Design review of a nanobody against L-2-amino-thiazoline-4-carboxylic acid hydrolase

This site on L-2-amino-thiazoline-4-carboxylic acid hydrolase from Bacillota presents a binder with several kinds of chemistry at once. Its helices place aromatic and small nonpolar side chains among charged ones, while a nearby stretch at the end of the chain mixes acidic, basic and hydrophobic residues. A nanobody has to cover the nonpolar surface without stripping water from polar groups and leaving them unpaired. Nothing here has been measured: all structures and effects on binding are a model's predictions.

The target sequence is: MEDKVTGEELRDAVRAAIEDRAVWLYLILKELQGGKEITEVPAVSEAIFKFGRQKGEQMPPADNPGDWARSLITPVGSMVFEQKLVEENDNRAVIEFSYCPLVEAWKKQGASDKEVAALCKMARCGDHGRIASFPFKLTFEKLLAEGDKVCRLLVEREDIRQE

The starting nanobody is: QVKLEESGGGLVQAGRSLRLSCAASEHPPIIRAMGWFRQAPGKERESVAVIRWYGGTTSYADSVKGRFTISRDNAKKTLYLQMNSLKPEDTAVYYCAAYPFSGTKFTSWGQGTQVTVSS

The predicted pose of the binder on its target:
Amino acid sequence: MEDKVTGEELRDAVRAAIEDRAVWLYLILKELQGGKEITEVPAVSEAIFKFGRQKGEQMPPADNPGDWARSLITPVGSMVFEQKLVEENDNRAVIEFSYCPLVEAWKKQGASDKEVAALCKMARCGDHGRIASFPFKLTFEKLLAEGDKVCRLLVEREDIRQE
Amino acid sequence: QVKLEESGGGLVQAGRSLRLSCAASEHPPIIRAMGWFRQAPGKERESVAVIRWYGGTTSYADSVKGRFTISRDNAKKTLYLQMNSLKPEDTAVYYCAAYPFSGTKFTSWGQGTQVTVSS
């Protein structure tokens, strides 16, 4: 008998824990909305943003988008979400996720396409929270929750002085 | 949409100081940055000072550097502009504006507060 956990077993265990949190969010919102189709709730988005802020405060300083992107991608996280850093230069970085345990858990609960999109919109506020104290703009160009083949995250330098 | 209310404007002699405040609604949307803009009679509205809401990086128009200081209180969700060494050319309506994380520009504006600097 092996006295170790395989990488696949570790990935699956972490995915299961993330899925549990996703299921709680889904079930709580279903109860609060009387069983109706889930739509975005601003208070939920703000709570998840605050969670992301806590994570972002733990990140090292970043001089450019690439430094930030590399800090986001961890060995375990890259197995769990199937993350790749697919582009990087002085002004931008692009990260792709080809698997999202949150989206998979919501689909297994029977969430409609619209519900998955709304849940993802609230959950993405965590990523906005992670980047909030950095002088970078985060854009989601593609989303698994909206039927794309990947989530595509674009991180860019930003000048906020213009209207 | 966030609701913004400015206060602290008024009539003041050149060389004196004013402090503007801008309060955001009790449960505002998530804000990336806030700023102060001003519009003098017959002129285009111009950026005066901007601050990233988290991290606190600031930027100023050249005409106010060294005289004006933008700051914010995250707990009170309040933006400030300390205006020192005021000049008649600072006379304008001052607007508070917010740049939400969901947007690409400043999209929420207060009604403005008049600042008049007499010589």
């Amino acid at each position: 008998m092996e006295d170790k956990v395989t990488g696949e077993e570790l990935r699956d265990a972490v995915r299961a824990a993330i899925e549990d949190r996703a299921v709680w969010l889904y079930l709580i919102l279903k109860e609060l909305q009387g069983g109706k189709e889930i739509t975005e709730v601003p208070a939920v988005s703000e709570a998840i943003f605050k969670f992301g802020r806590q994570k972002g405060e733990q990140m090292p300083p970043a001089d450019n988008p690439g430094d930030w992107a590399r800090s986001l991608i961890t060995p375990v996280g890259s197995m769990v979400f199937e993350q790749k850093l697919v582009e990087e230069n002085d002004n931008r970085a692009v990260i792709e996720f080809s698997y999202c345990p949150l989206v998979e858990a919501w689909k297994k609960q029977g969430a409609s396409d619209k519900e998955v999109a709304a849940l993802c919109k609230m959950a993405r506020c965590g990523d906005h929270g992670r980047i909030a104290s950095f002088p970078f703009k985060l854009t989601f160009e593609k989303l698994l929750a909206e039927g794309d083949k990947v989530c595509r995250l674009l991180v860019e330098r930003e000048d906020i002085r213009q209207e | 949409q966030v609701k913004l209310e400015e206060s602290g404007g008024g009539l003041v002699q050149a060389g004196r100081s004013l402090r503007l405040s801008c309060a955001a609604s009790e449960h505002p949307p998530i804000i990336r940055a806030m700023g102060w803009f001003r519009q003098a009679p017959g002129k285009e509205r111009e950026s005066v000072a901007v601050i990233r809401w988290y991290g606190g990086t600031t930027s100023y128009a050249d005409s106010v550097k060294g005289r004006f200081t933008i700051s914010r209180d995250n707990a009170k969700k309040t933006l400030y502009l300390q205006m020192n060494s005021l000049k008649p050319e600072d006379t304008a309506v001052y607007y508070c504006a917010a740049y939400p994380f969901s947007g690409t520009k400043f999209t929420s504006w207060g009604q403005g507060t008049q600042v008049t600097v007499s010589s």

Residues are numbered sequentially along each chain, not by an antibody scheme. Each trial makes one or more replacements in the template, meaning the best design so far, and is judged against it.

Trial 1 makes the replacement Y99R in CDR3, where the tyrosine hydrogen-bonds to target E158 and rests against target I160. Predicted binding is stronger, and the variant becomes the template. R99 forms a salt bridge with E158, and pairing that carboxylate with a full positive charge is the likely benefit. Neighboring changes may contribute too. Binder R32 gains hydrogen bonds to the backbone of target A132 and F134, and binder I30 reaches target C125, while binder R52 loses its contact with I160 and its hydrogen bond to the E158 backbone.

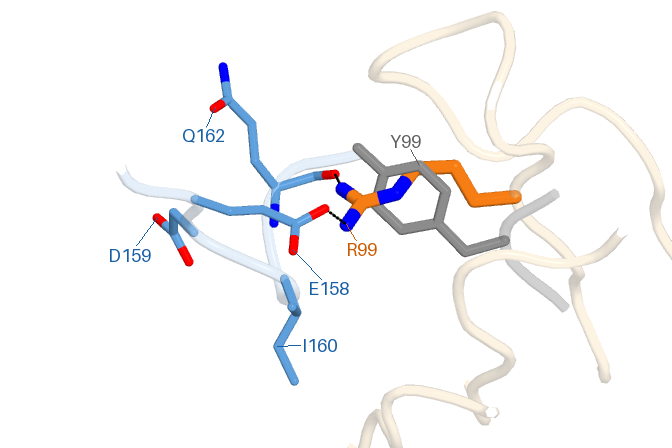
Y99R is shown with the old side chain in gray, the new one in orange, and target residues E158, D159, I160 and Q162 in blue. The close-ups each come from a single predicted structure, whose polar contacts are dashed; a bond that most other predictions lack is treated as absent in the text.

Trial 2 tests S59K in CDR2. The serine lies against target I160 and R161 and hydrogen-bonds to the latter. Predicted binding is essentially unchanged, so the template stays. The lysine touches the same residues without the hydrogen bond, and binder S47 also loses its bond to R161, which suggests that these bonds add little on balance.

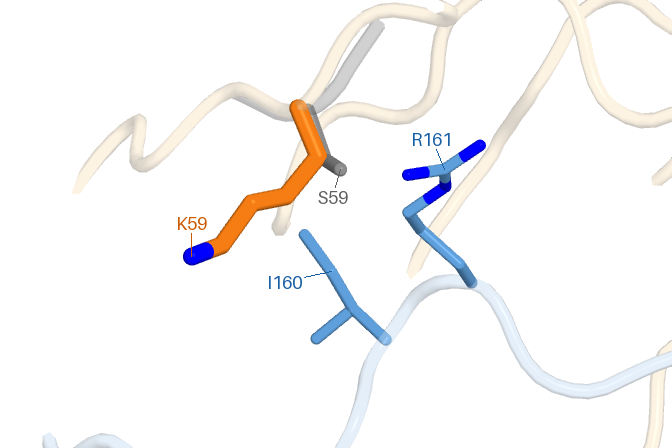
S59K is shown beside target I160 and R161.

Trial 3 is F101Y, which adds a hydroxyl to a CDR3 ring that sits against target F49, H128 and A132. The replacement is computed to be unfavorable and is not kept. Tyrosine meets the same residues, so the contacts do not explain the difference.

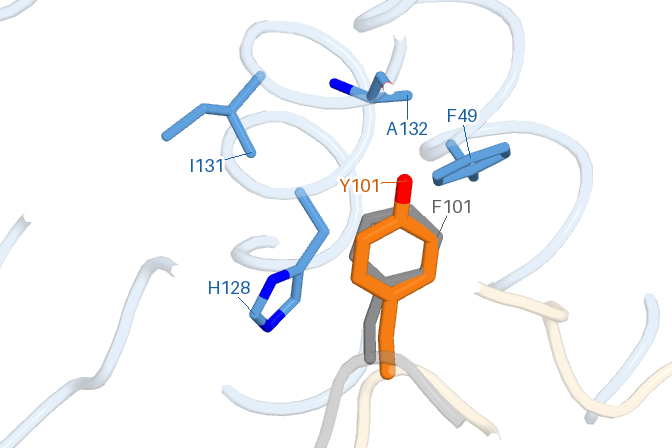
F101Y is shown with target F49, H128, I131 and A132.

Trial 4 combines R32S, R52Y and T104Y, one in each CDR. Binder R32 forms a salt bridge with target E158 and hydrogen-bonds to the backbone of target A132, F134 and F136. Binder R52 contacts target P135, and binder T104 contacts target K137. The variant is a far poorer predicted binder and is set aside. It cannot be placed reliably on the target, so its new contacts are unknown. Losing the polar network around R32 is a plausible cause, but the three replacements cannot be separated.

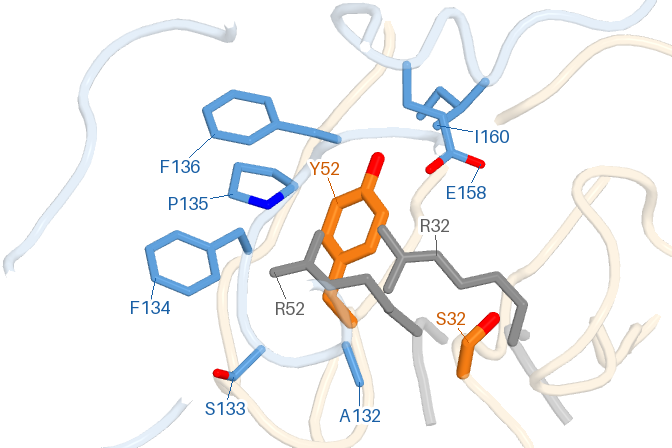
R52Y and R32S are shown with target A132 through F136, E158 and I160.

Trial 5 introduces S102E at a CDR3 position where serine has no lasting contact with the target. The replacement is predicted to stabilize the complex and joins R99 in the template. The glutamate forms a salt bridge with target R124, and it both lies against and hydrogen-bonds to target H128. The longer, acidic side chain probably helps by reaching partners on the helix that serine leaves unused.

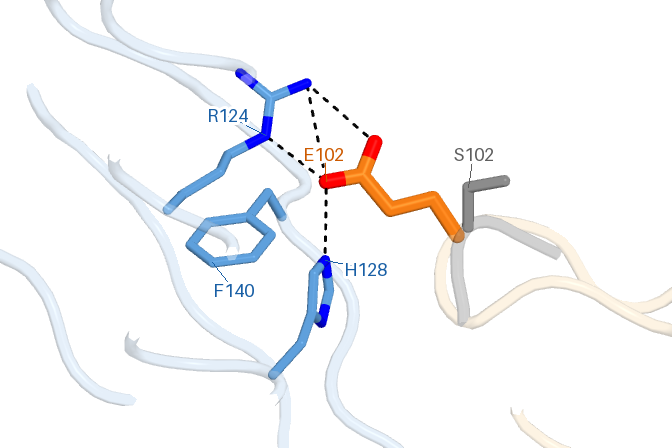
S102E is shown with target R124, H128 and F140.

In trial 6, T58Y replaces a CDR2 threonine that only grazes target I160. The variant scores about level with the template and is not adopted. Tyrosine makes no more of I160 than threonine does, so the added bulk apparently finds nothing to cover. Binder S59 loses its hydrogen bond to target R161, again with no evident cost.

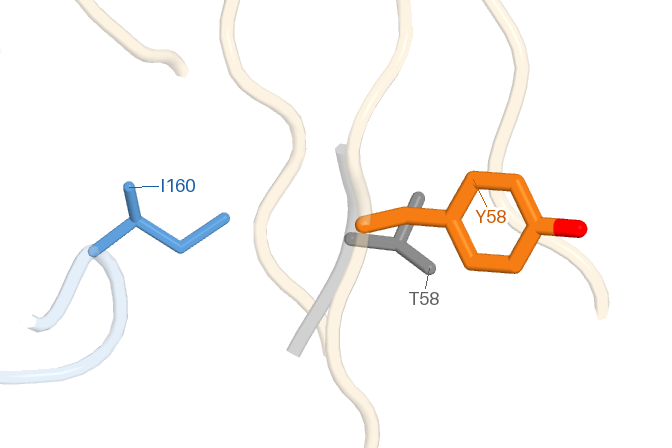
T58Y is shown near target I160.

Trial 7, E102D, shortens the binder glutamate that engages target R124 and H128 by one methylene. Predicted binding is weaker, and E102 stays. The aspartate makes only glancing contact with target K121 and H128, and both the salt bridge and the hydrogen bond are gone. Since the charge is the same, reach is the likely difference.

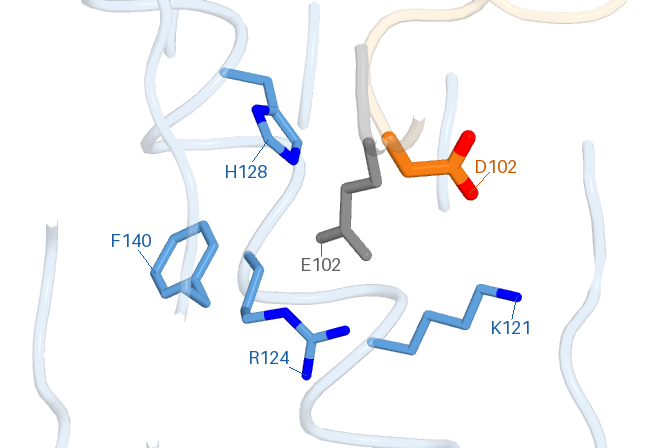
E102D is shown with target K121, R124, H128 and F140.

Trial 8 makes Y54L in CDR2, where the tyrosine lies across target F49, R53 and A132. The variant scores below the template and is dropped. Leucine keeps R53 and A132 but no longer touches F49, while binder S47 gains a contact with target R161. Leucine probably covers this helical patch less fully than the ring does.

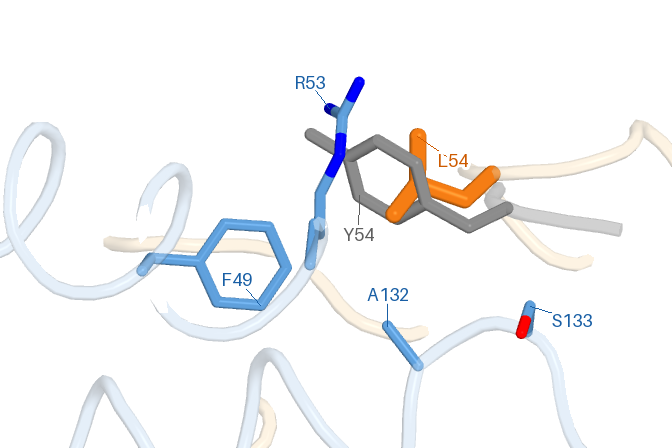
Y54L is shown with target F49, R53, A132 and S133.

Trial 9 brings together W53T, Y54I and T104P. Binder W53 has no persistent target contact, Y54 covers target F49, R53 and A132, and T104 brushes target K137 and E163. The set is computed to be roughly neutral, and the template is retained. I54 keeps R53 and A132 and exchanges F49 for target S133. T53 stays clear of the target, P104 remains marginal, and binder E102 loses its close packing against target H128. Isoleucine thus seems tolerable at position 54, although opposing effects could be canceling.

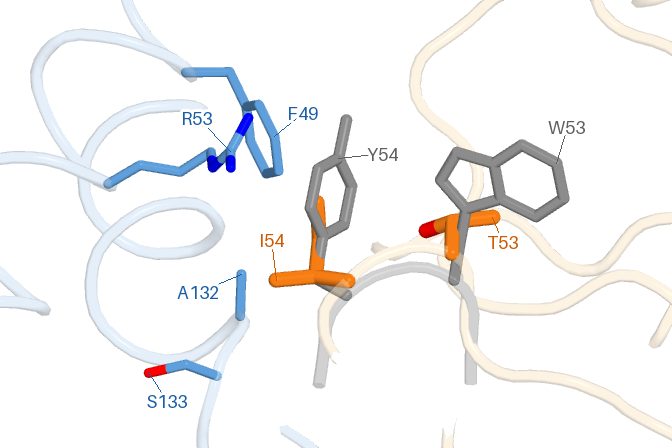
Y54I and W53T are shown with target F49, R53, A132 and S133.

Trial 10 tests Y54I, T57H and F101Y. Both original rings contact target F49 and A132, with Y54 also on target R53 and F101 on target H128, while binder T57 skims target I160. Predicted binding hardly moves, and the template stands. I54 again trades F49 for target S133, and H57 and Y101 keep their predecessors' contacts. Elsewhere, binder R52 loses its salt bridge with target E158, while binder S47, R99 and E102 settle against target R161, I160 and R124, respectively. Because F101Y alone was unfavorable in an earlier template, its effect may be offset here or may depend on its neighbors.

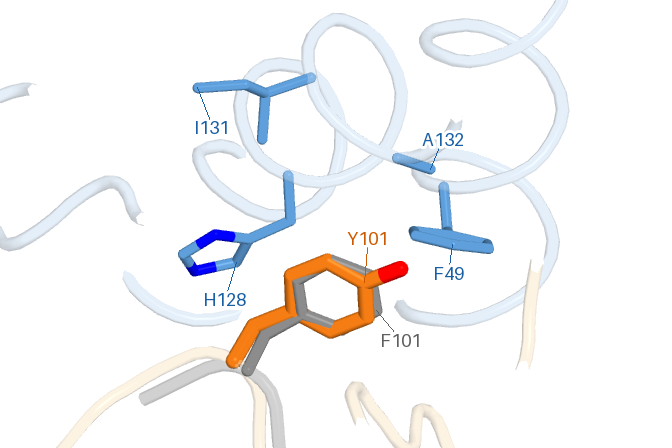
F101Y is shown among target F49, H128, I131 and A132.

Trial 11 makes R32I, Y54E and E102Y. In the template, R32 ties target E158 to the backbone around target F134, Y54 covers the patch around target F49, and E102 pairs with target R124 and H128. The combination is predicted to destabilize the complex greatly and is rejected. I32 touches F49, E54 forms a salt bridge with target R53, and Y102 finds no stable partner. The nanobody also shifts, with binder F101 taking over target S45 and C125 from binder I30. The new salt bridge apparently cannot make up for the polar contacts removed, though no single replacement can be blamed.

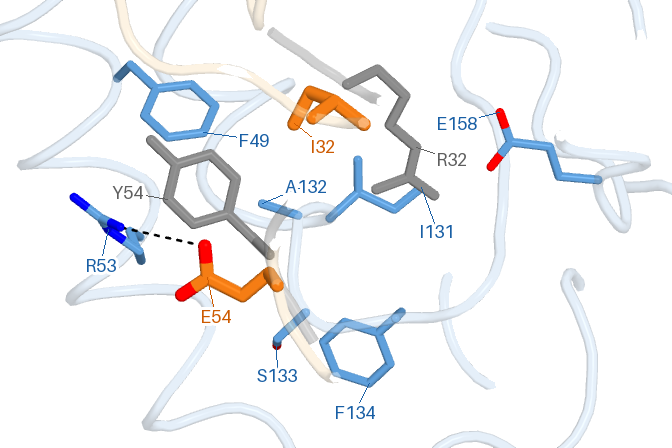
R32I and Y54E are shown with target F49, R53, I131 through F134 and E158.

Trial 12 combines R32S, I51Y and S59E. Binder R32 holds target E158 and the nearby backbone, I51 lightly touches target I160, and S59 contacts target I160 and R161. The result is a poorer predicted binder, and the template is unchanged. Neither S32 nor Y51 keeps a regular target contact, and E59 lies against I160 and R161 without forming a salt bridge. Binder R52 gains a hydrogen bond to the target F134 backbone, and binder F106 meets target Q162. R32S is shared with trial 4, which casts suspicion on it without isolating it.

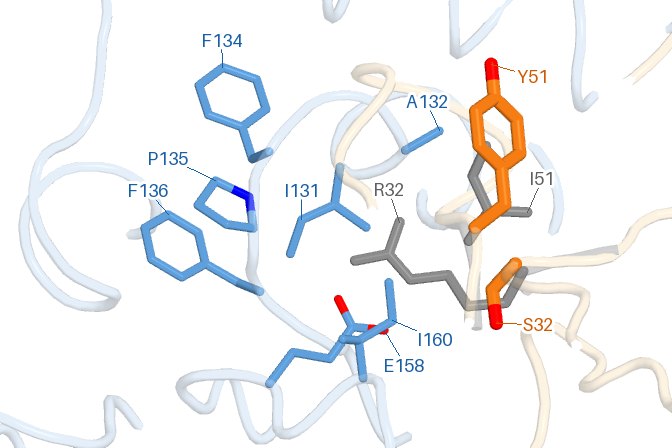
R32S and I51Y are shown with target I131, A132, F134, P135, F136, E158 and I160.

Trial 13 alters CDR2 with I51G, Y54L and S59T. Beforehand, I51 grazes target I160, Y54 spans target F49, R53 and A132, and S59 touches I160 and hydrogen-bonds to target R161. Together the replacements are computed to be unfavorable, and none is kept. G51 stays marginal, L54 retains F49 and R53 but misses A132, and T59 simply rests against R161. Binder E102 also loses its packing against target H128. The result fits the incomplete coverage by leucine in trial 8, but the other replacements may share the cost.

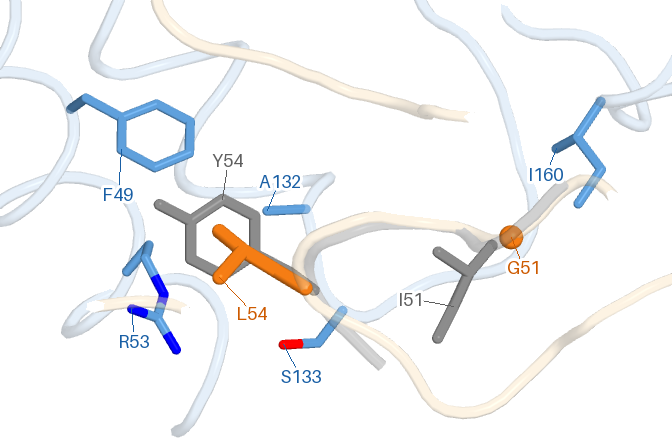
Y54L and I51G are shown with target F49, R53, A132, S133 and I160.

Trial 14 makes R32H alone, replacing the CDR1 arginine that bridges to target E158 and bonds to the backbone of target A132, F134 and F136. Predicted binding is weaker, so R32 remains. Histidine touches and hydrogen-bonds to E158, but the salt bridge and the backbone bonds disappear. Arginine probably suits this position because its long, charged side chain can donate hydrogen bonds in several directions at once, which histidine, serine and isoleucine cannot match.

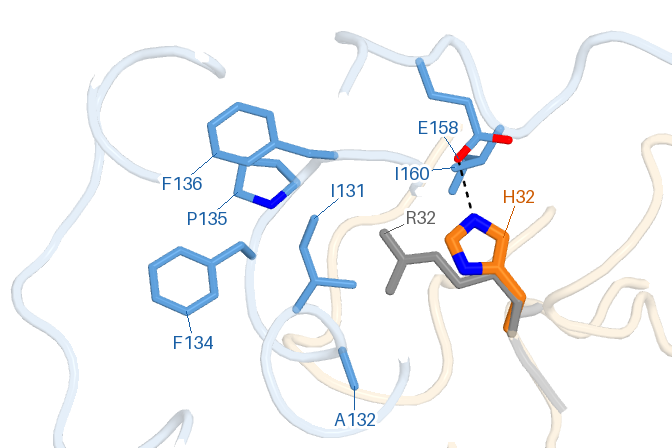
R32H is shown with target I131, A132, F134, P135, F136, E158 and I160.

Trial 15 combines Y54I, F101Y and G103E. The two binder rings share target F49 and A132, with Y54 also on target R53 and F101 on target H128, and G103 has only a faint contact with target K137. This variant scores above the template and takes its place. I54 and Y101 keep the partners of the residues they replace, and E103 has no consistent target contact. Binder S47 and F106 gain contacts with target R161 and Q162, respectively. Trial 10 differs only in carrying T57H instead of G103E, so the glutamate may help indirectly, perhaps through loop shape or overall charge. Its contacts offer no explanation, and the credit belongs to the set.

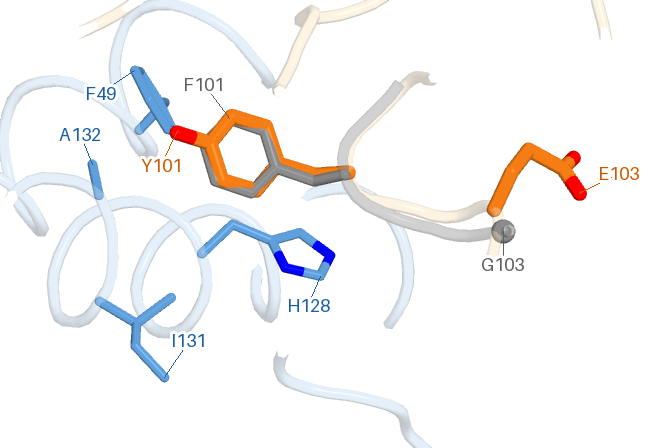
F101Y and G103E are shown with target F49, H128, I131 and A132.

Trial 16 tests Y101T, at the binder ring that lies against target F49, H128 and A132. The replacement is predicted to destabilize the complex and is not carried forward. Threonine reaches only H128, and binder I30 loses its contact with target S45. A small side chain seems unable to span the surface that either phenylalanine or tyrosine covers.

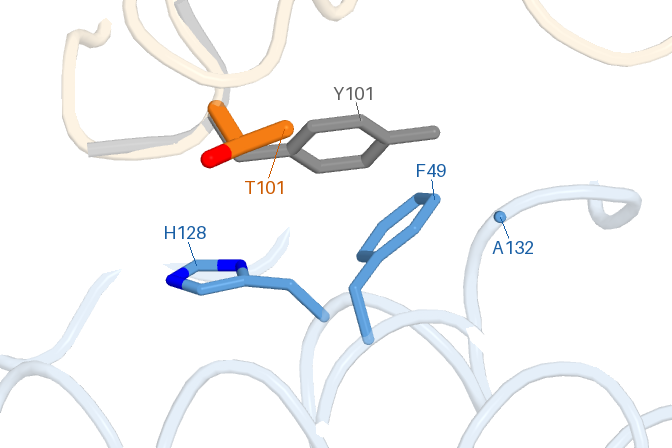
Y101T is shown with target F49, H128 and A132.

The best design overall is the one from trial 15, carrying Y54I, Y99R, F101Y, S102E and G103E. It is a far better predicted binder than the starting nanobody, although confidence in its modelled interface is only moderate.

Its sequence is: QVKLEESGGGLVQAGRSLRLSCAASEHPPIIRAMGWFRQAPGKERESVAVIRWIGGTTSYADSVKGRFTISRDNAKKTLYLQMNSLKPEDTAVYYCAARPYEETKFTSWGQGTQVTVSS

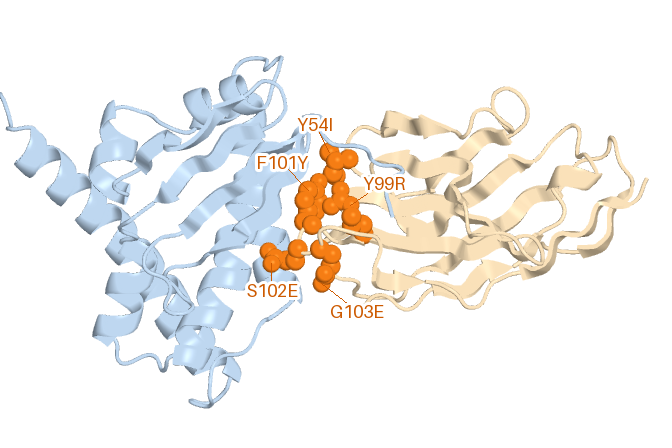
The whole final complex is shown with the target in pale blue, the binder in pale orange, and the side chains that differ from the start as orange spheres.

For this target, the predictions favor long, charged side chains that reach specific partners. Arginine at binder position 32 joins target E158 to the backbone of target A132, F134 and F136, and every variant without it scores lower. Arginine at 99 is favored over tyrosine and pairs with E158 as well, as does binder R52. Position 102 favors glutamate, which reaches target R124 and H128 where aspartate falls short.

The patch around target F49 and A132 appears to want broad nonpolar cover, supplied by binder I30, an aromatic ring at 101, and tyrosine or isoleucine at 54. I54 and Y101 score higher only in company with E103, so the three are best carried together. The target's tail, from I160 to E163, meets binder V50, S59 and F106 and framework residues F37, R45, S47 and W109, of which only S59 is tested. Lysine at 59 and tyrosine at 58 bring no predicted gain. The changes that the predictions argue against are shorter side chains at 32 or 102, leucine at 54, and loss of the ring at 101.